The target is a bacterial S1 motif domain-containing protein, or possibly one domain of it: MKIRRRADQKVDAVVIKYNKHGALASIEEGVAGLVHISEFASEEDLHAKLELGKVYPFVITFFEPKERRMTLKPAA

The starting minibinder is: SIEEVRELEEEMGPVGTMIYILKSFYGDTAKEVEELRKQGKEGSAEFIHDKKVLKLLKAMIEAKEKYFRELIRLRKEALARL

Predicted complex (target, then binder):
């Protein structure tokens, strides 16, 4: 019996912050995930593809519900 | 068992890395808030946004640090049983 949220689930999230490690994207109030810089060629590439304040589709690459740990990657 | 130790260590690495990254976001955002405060922009949209980001990051970091401490405890117990 499997009733937990899973990896590979698609979510829409708004990009709320950049940093040298990537972008923080908010899925809903109080819930965010990390889009790691390794998904992009550079910080410049990240900023060109993911604009602050805009919503994009992401895929959950890891989810730990107890600790709210979530990493994201851009949907294909 | 040795398997338990290995599984715990495999989890501890990514959790520790995530805490480090979240703290980097926290530090950068806190610096921006302080700069905006010095400029008298405490009512600006930027300031309000950054304060919300800090609150979110603080909550995420605290939750992950609690989990990381539990992993440390479990690893110590598993090692003692070898």
């Amino acid at each position: 019996m499997k009733i937990r949220r899973r990896a590979d689930q698609k979510v829409d999230a708004v990009v709320i912050k950049y940093n040298k490690h990537g972008a923080l994207a908010s899925i809903e109030e109080g819930v965010a995930g990390l889009v790691h810089i390794s998904e992009f060629a550079s910080e410049e590439d990240l900023h060109a593809k993911l604009e602050l304040g805009k919503v994009y589709p992401f895929v959950i690459t890891f989810f730990e519900p107890k600790e709210r740990r979530m990493t994201l990657k851009p949907a294909a | 068992s040795i398997e338990e130790v290995r599984e715990l260590e495999e989890e501890m690495g990514p959790v520790g890395t995530m805490i480090y990254i979240l703290k980097s976001f926290y530090g950068d955002t806190a610096k921006e808030v302080e700069e905006l405060r010095k400029q008298g922009k405490e009512g600006s949209a930027e300031f309000i946004h950054d304060k919300k980001v800090l609150k979110l990051l603080k909550a995420m970091i605290e939750a992950k640090e609690k989990y990381f401490r539990e992993l440390i405890r479990l690893r110590k117990e598993a090692l003692a049983r070898l």

Every structure and binding outcome described here comes from computation rather than experiment.

## Round 1: Phe25 and Leu56

Is Phe25→Asn/Leu56→Phe bad news for the binder? Yes, predicted binding is far worse, and the starting design remains the current lead.

Phe25, on the binder's first helix, nestles among target Lys17, Tyr18, Asn19, Ala23, Leu24 and Leu34. Leu56, on its second helix, rests against target Gly30. The variant cannot be placed reliably on the target. Trading a broad aromatic ring for a small polar amide is a likely cause, although the extra bulk at position 56 may contribute.

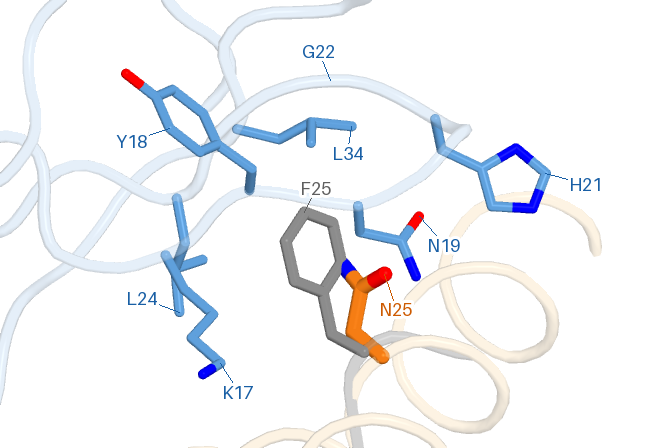
Phe25→Asn, overlaid on the earlier design's pose, with the old side chain in gray, the new one in orange, and target residues including Lys17, Tyr18, Leu24 and Leu34 in blue. Dashes in these pictures mark polar contacts in a single prediction; only those that persist from model to model count as bonds in the text.

## Round 2: Ile21 and Ser24

Is the Ile21→Ala/Ser24→Ala variant a stronger binder than the current lead? No, it is predicted to be much weaker, and it is set aside.

Binder Ile21 lies against target His21 and Leu34, while binder Ser24 hydrogen-bonds to target Asn19. With two alanines, no convincing bound arrangement emerges. Losing a branched hydrophobic group and a hydroxyl probably loosens the first helix's hold, but the two effects cannot be separated.

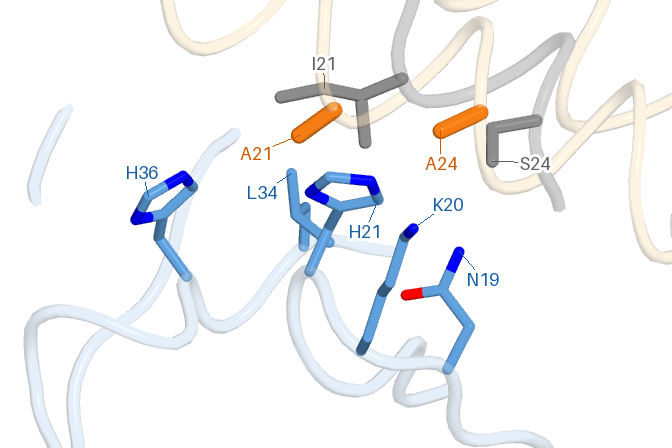
Ile21→Ala/Ser24→Ala, with target Asn19, Lys20, His21, Leu34 and His36.

## Round 3: Thr17

Would you expect Thr17→Ser to help the binder engage the target? No, modelled engagement seems about the same, so the current lead keeps threonine.

Neither side chain makes lasting contact with the target. Serine retains the hydroxyl and gives up only a methyl group, which the interface apparently does not use.

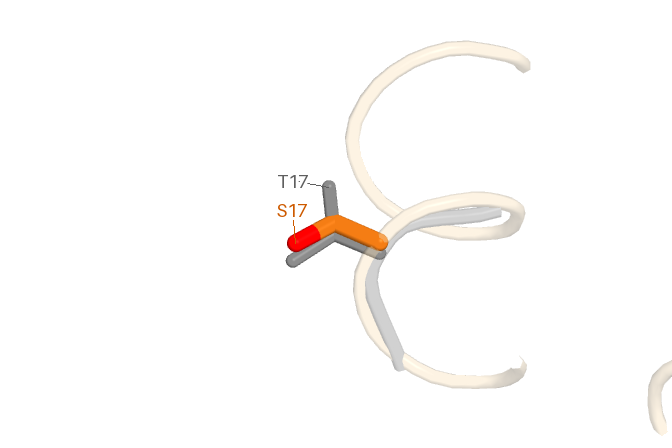
Thr17→Ser, with no target residue near enough to be drawn.

## Round 4: Glu11 and Val53

Does Glu11→Gln/Val53→Phe weaken the interaction? Yes, the computed interaction weakens sharply, and neither mutation is kept.

Binder Glu11 sits near another negative charge, target Glu64, and binder Val53 only grazes target Ile16 and Leu24. Removing a repulsion and enlarging a hydrophobic side chain sound helpful, yet the variant's position on the target becomes uncertain. The ring may be too large for the space, or the glutamate may be more useful than it looks.

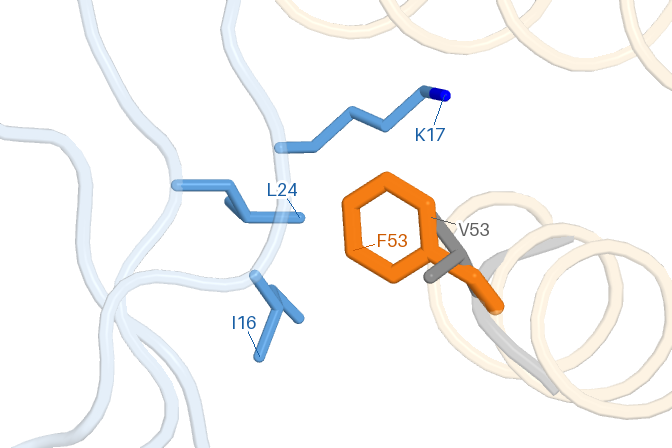
Val53→Phe, overlaid on the earlier design's pose, with target Ile16, Lys17 and Leu24.

## Round 5: Pro14 and Ser24

Does Pro14→Glu/Ser24→Tyr leave binding increased, decreased or unchanged? Greatly decreased, according to the prediction, so the current lead stands.

Binder Pro14 just brushes target Arg69, and binder Ser24 bonds to target Asn19. The variant yields no trustworthy complex. Tyrosine also has a hydroxyl, but carries it on a long ring that probably cannot reproduce serine's geometry. Replacing proline could also alter the shape of the first helix.

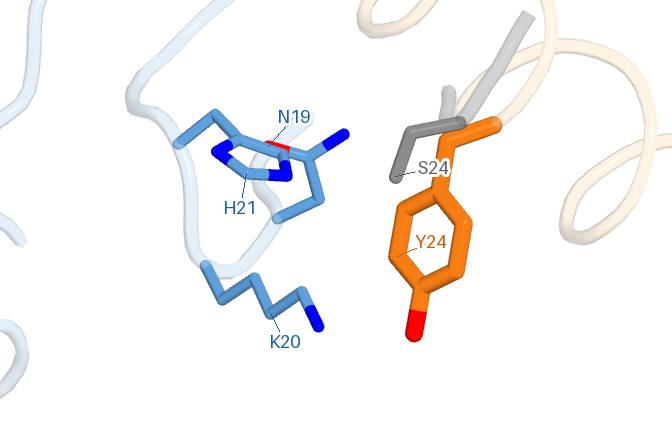
Ser24→Tyr, with target Asn19, Lys20 and His21.

## Round 6: His49

Would His49→Trp disrupt binding? Yes, predicted binding is severely disrupted, and histidine stays.

On the binder's second helix, His49 both leans on target Ile16 and hydrogen-bonds to its backbone. This single mutation is enough to leave the binding mode unresolved. Tryptophan is larger and positions its ring nitrogen differently, so it may be unable to fit and bond at once.

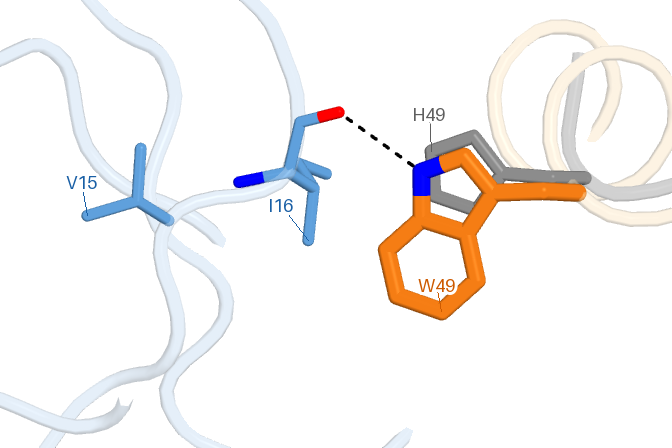
His49→Trp, with target Val15 and Ile16.

## Round 7: Glu32

Is Glu32→Ile bad news for binding? Yes, the prediction is very bad news, and the mutation is dropped.

Binder Glu32 forms a salt bridge with target Lys17. Isoleucine has no charge to offer, and the variant finds no dependable placement. This suggests that the charge pair is an important anchor for the first helix.

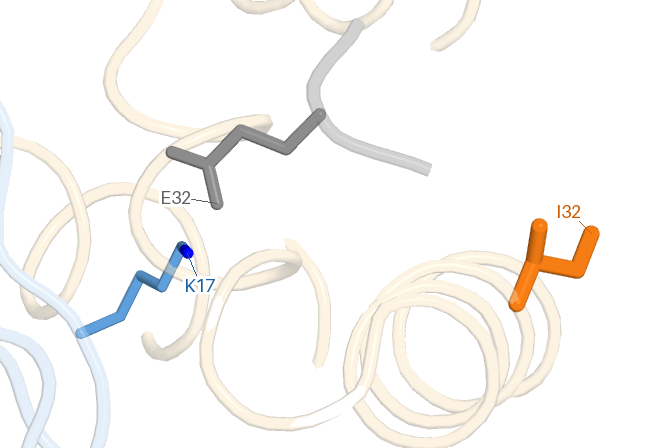
Glu32→Ile, overlaid on the earlier design's pose, with target Lys17.

## Round 8: Ala63

Is the Ala63→Arg variant a stronger binder than the current lead? Yes, it is predicted to be stronger, and it becomes the current lead.

Ala63, on the binder's second helix, scarcely reaches target Glu67. Arginine extends far enough to hydrogen-bond to the backbone of target Gly30. The gain plausibly comes from putting a long polar side chain at a position that previously offered little.

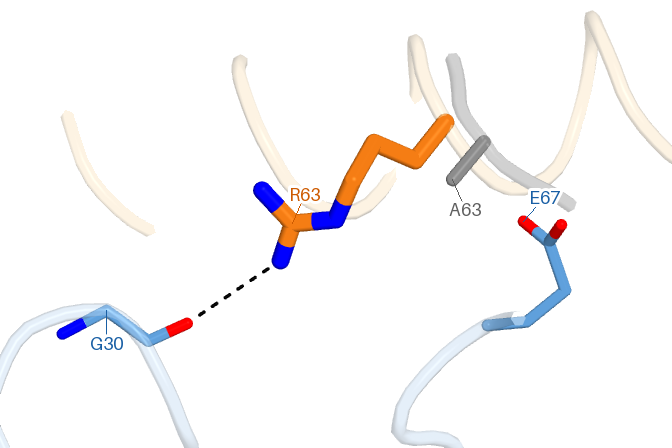
Ala63→Arg, with target Gly30 and Glu67.

## Round 9: Ile21 and Asp50

Would you expect Ile21→Thr/Asp50→Trp to help engagement? No, it is predicted to hinder engagement badly, so the current lead still carries Ala63→Arg alone.

Binder Ile21 covers target His21 and Leu34, and binder Asp50 forms a salt bridge with target Lys17. The variant's docking is too uncertain to read new contacts from. A smaller, more polar residue at 21, a bulky uncharged one at 50, or both could be responsible.

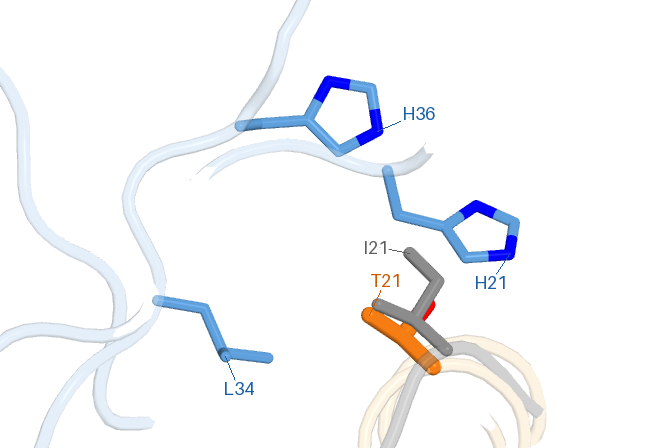
Ile21→Thr, with target His21, Leu34 and His36.

## Round 10: Asp50

Does Asp50→Asn weaken the interaction? No, the computed interaction is essentially unaffected, and the current lead keeps aspartate.

The salt bridge to target Lys17 becomes a hydrogen bond. Elsewhere, binder Arg63 gains a salt bridge with target Glu67, which may offset a small loss. Position 50 seems able to do without its charge when a similarly sized polar group still meets the lysine.

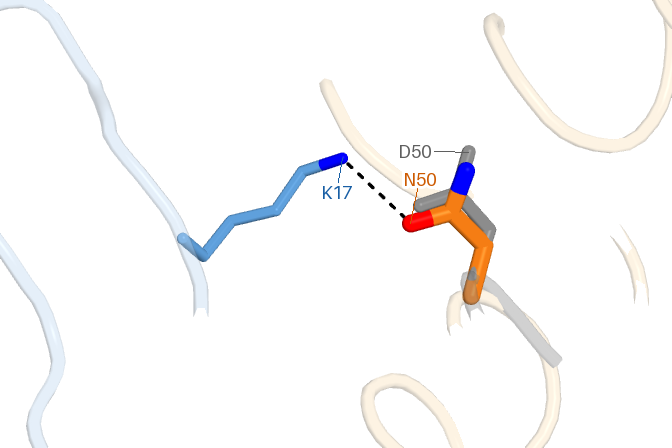
Asp50→Asn, with target Lys17.

## Round 11: Asp28 and Glu32

Is binding increased, decreased or unchanged by Asp28→Gln/Glu32→Lys? Decreased in the model, so the pair is not carried forward.

Binder Gln28 retains aspartate's hydrogen bond to target Asn19, presses against that residue and adds a bond to the backbone of target Tyr18. Binder Lys32, however, loses the salt bridge to target Lys17 and finds no steady partner. The charge reversal probably outweighs the added contacts, in line with round 7.

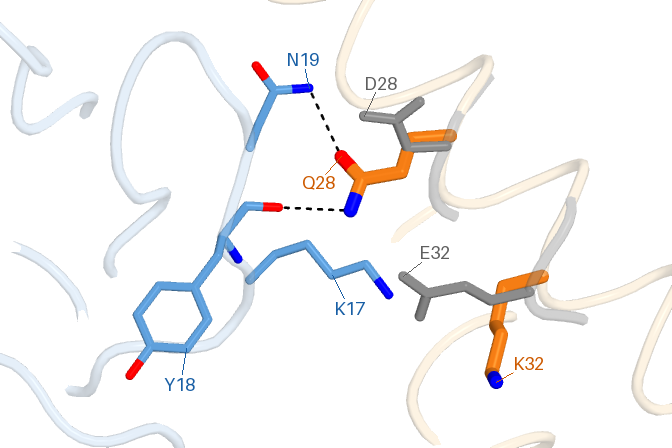
Asp28→Gln/Glu32→Lys, with target Lys17, Tyr18 and Asn19.

## Round 12: Asp28 and Val53

Would Asp28→Ser/Val53→Thr disrupt binding? Yes, predicted binding falls steeply, and both mutations are discarded.

Binder position 28 loses its hydrogen bond to target Asn19, with serine only skimming target Tyr18 and Asn19. Binder Thr53 makes the same faint contact with target Ile16 and Leu24 as valine. The missing bond and a hydroxyl beside hydrophobic residues may both cost something, but the contacts do not fully explain so large a drop.

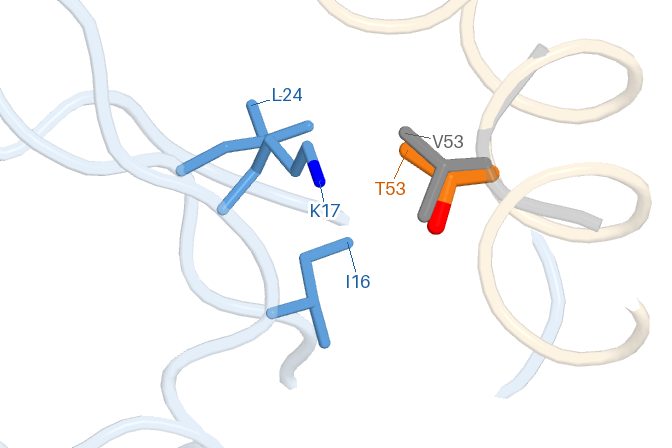
Val53→Thr, with target Ile16, Lys17 and Leu24.

## Round 13: Glu11 and Asp28

Is Glu11→Asp/Asp28→Ser bad news for the binder? Yes, it is expected to bind less well, and the current lead is retained.

In the current lead, binder Glu11 forms salt bridges with target Arg5 and Arg69, despite nearby target Glu64. Aspartate, one carbon shorter, keeps neither. Binder Ser28 does preserve the hydrogen bond to target Asn19 this time, so lost reach at position 11 is the likelier explanation, though it is not tested alone.

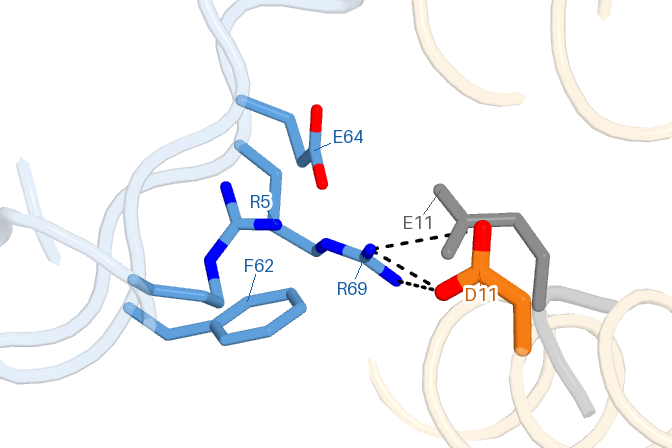
Glu11→Asp, with target Arg5, Phe62, Glu64 and Arg69.

## Round 14: Leu56

Is the Leu56→Trp variant a stronger binder than the current lead? No, it is computed to be far weaker, and leucine stays.

Leucine rests on target Gly30. Tryptophan spreads across target Leu24, Gly30 and Ala32 and hydrogen-bonds to the Gly30 backbone, but binder Met60 loses its contact with target Ala32. The large ring may crowd out its neighbour, so extra contacts at one position need not improve the whole interface.

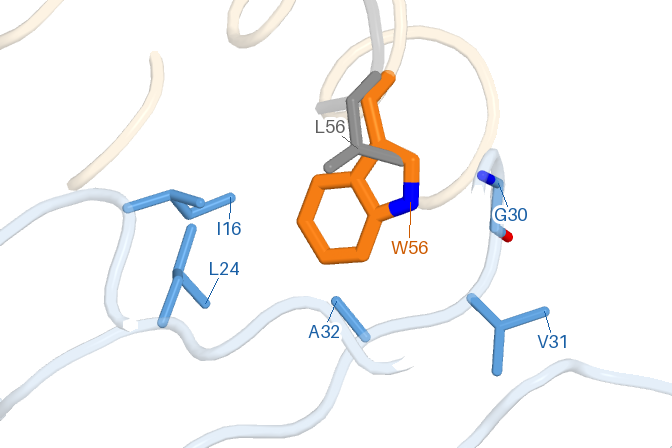
Leu56→Trp, with target Ile16, Leu24, Gly30, Val31 and Ala32.

## Round 15: Val53

Would you expect Val53→Lys to help the binder engage the target? No, modelled engagement is much poorer, and valine is kept.

Where valine hardly meets the target, lysine lies along target Ile16 and bonds to its backbone. Meanwhile, binder His49 loses both of those same interactions, and binder Asp50 loses its salt bridge to target Lys17. The new lysine appears to displace the histidine, and its positive charge may also disturb the nearby charge pair.

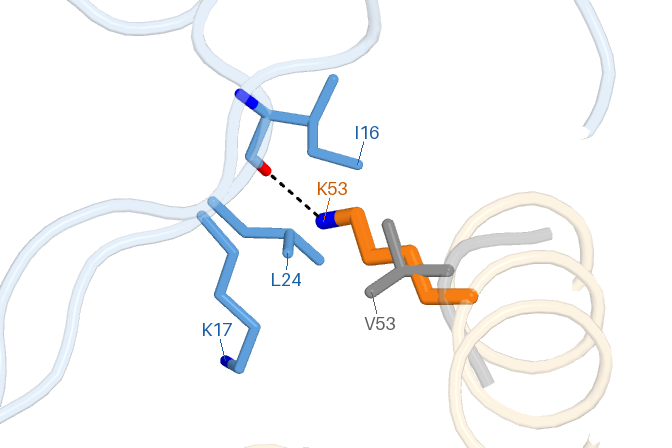
Val53→Lys, with target Ile16, Lys17 and Leu24.

## Round 16: Met18 and Lys64

Does Met18→Tyr/Lys64→Ser weaken the interaction? No, the predicted interaction tightens, and both mutations join the current lead.

Binder Met18 touches target Leu34 and Arg69, whereas tyrosine lies against Arg69 alone. Binder position 64 trades lysine's contact with target Arg69 for a serine hydrogen bond to target Glu67, and binder Tyr67 gains contact with target Lys66. An aromatic ring suits arginine's flat, charged group, and removing a neighbouring positive charge may also help. Neither mutation can be credited separately.

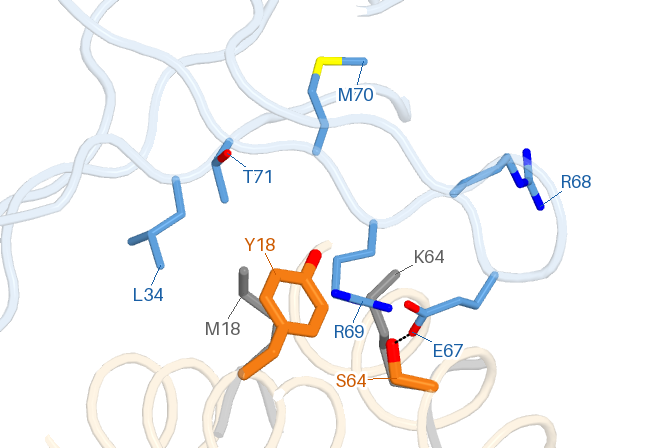
Met18→Tyr/Lys64→Ser, with target residues including Leu34, Glu67, Arg68 and Arg69.

## What the target wants from a binder

The best design overall carries Met18→Tyr/Ala63→Arg/Lys64→Ser and is predicted to bind far better than the start: SIEEVRELEEEMGPVGTYIYILKSFYGDTAKEVEELRKQGKEGSAEFIHDKKVLKLLKAMIERSEKYFRELIRLRKEALARL

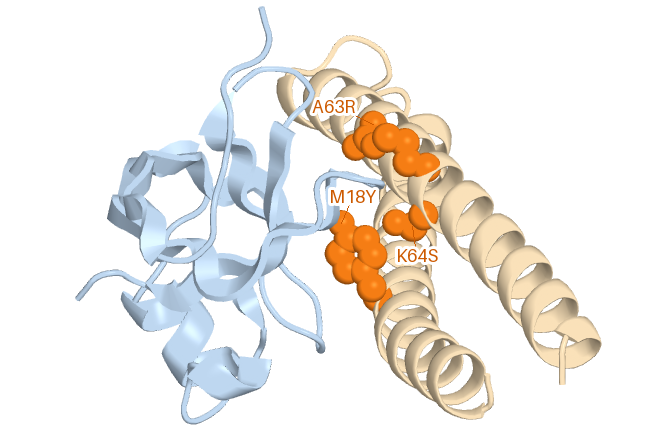
The final complex, with the target in pale blue, the binder in pale orange and the side chains that differ from the start as orange spheres.

On the binder's first helix, the predictions favor a hydrophobic centre, with aromatic Phe25 spread over target Lys17 to Asn19, Ala23 and Leu34, and branched Ile21 against target His21 and Leu34. Beside these, binder Ser24 and Asp28 supply hydrogen bonds to target Asn19. The evidence for all four positions comes from paired mutations.

Single mutations speak more directly. They favor acidic binder Glu32 opposite target Lys17, while binder position 50 can meet that lysine with aspartate or asparagine. On the second helix, they favor keeping His49 against target Ile16 and modest hydrophobic side chains at 53 and 56, alongside binder Leu57 and Met60, which cover target Leu24 and Ala32.

Around target Lys66 to Arg69, the predictions favor a binder with a long acidic side chain at 11, tyrosine at 18 together with serine at 64, and arginine at 63. That arginine's partners vary between models, and it ends up against target Arg68 despite their like charges, so its benefit cannot be tied to one bond.

The predictions argue against tryptophan at binder positions 49 and 56, lysine at 53 and loss of the acid at 32. More broadly, they disfavor gaining a new contact at the expense of those a neighbouring residue already makes.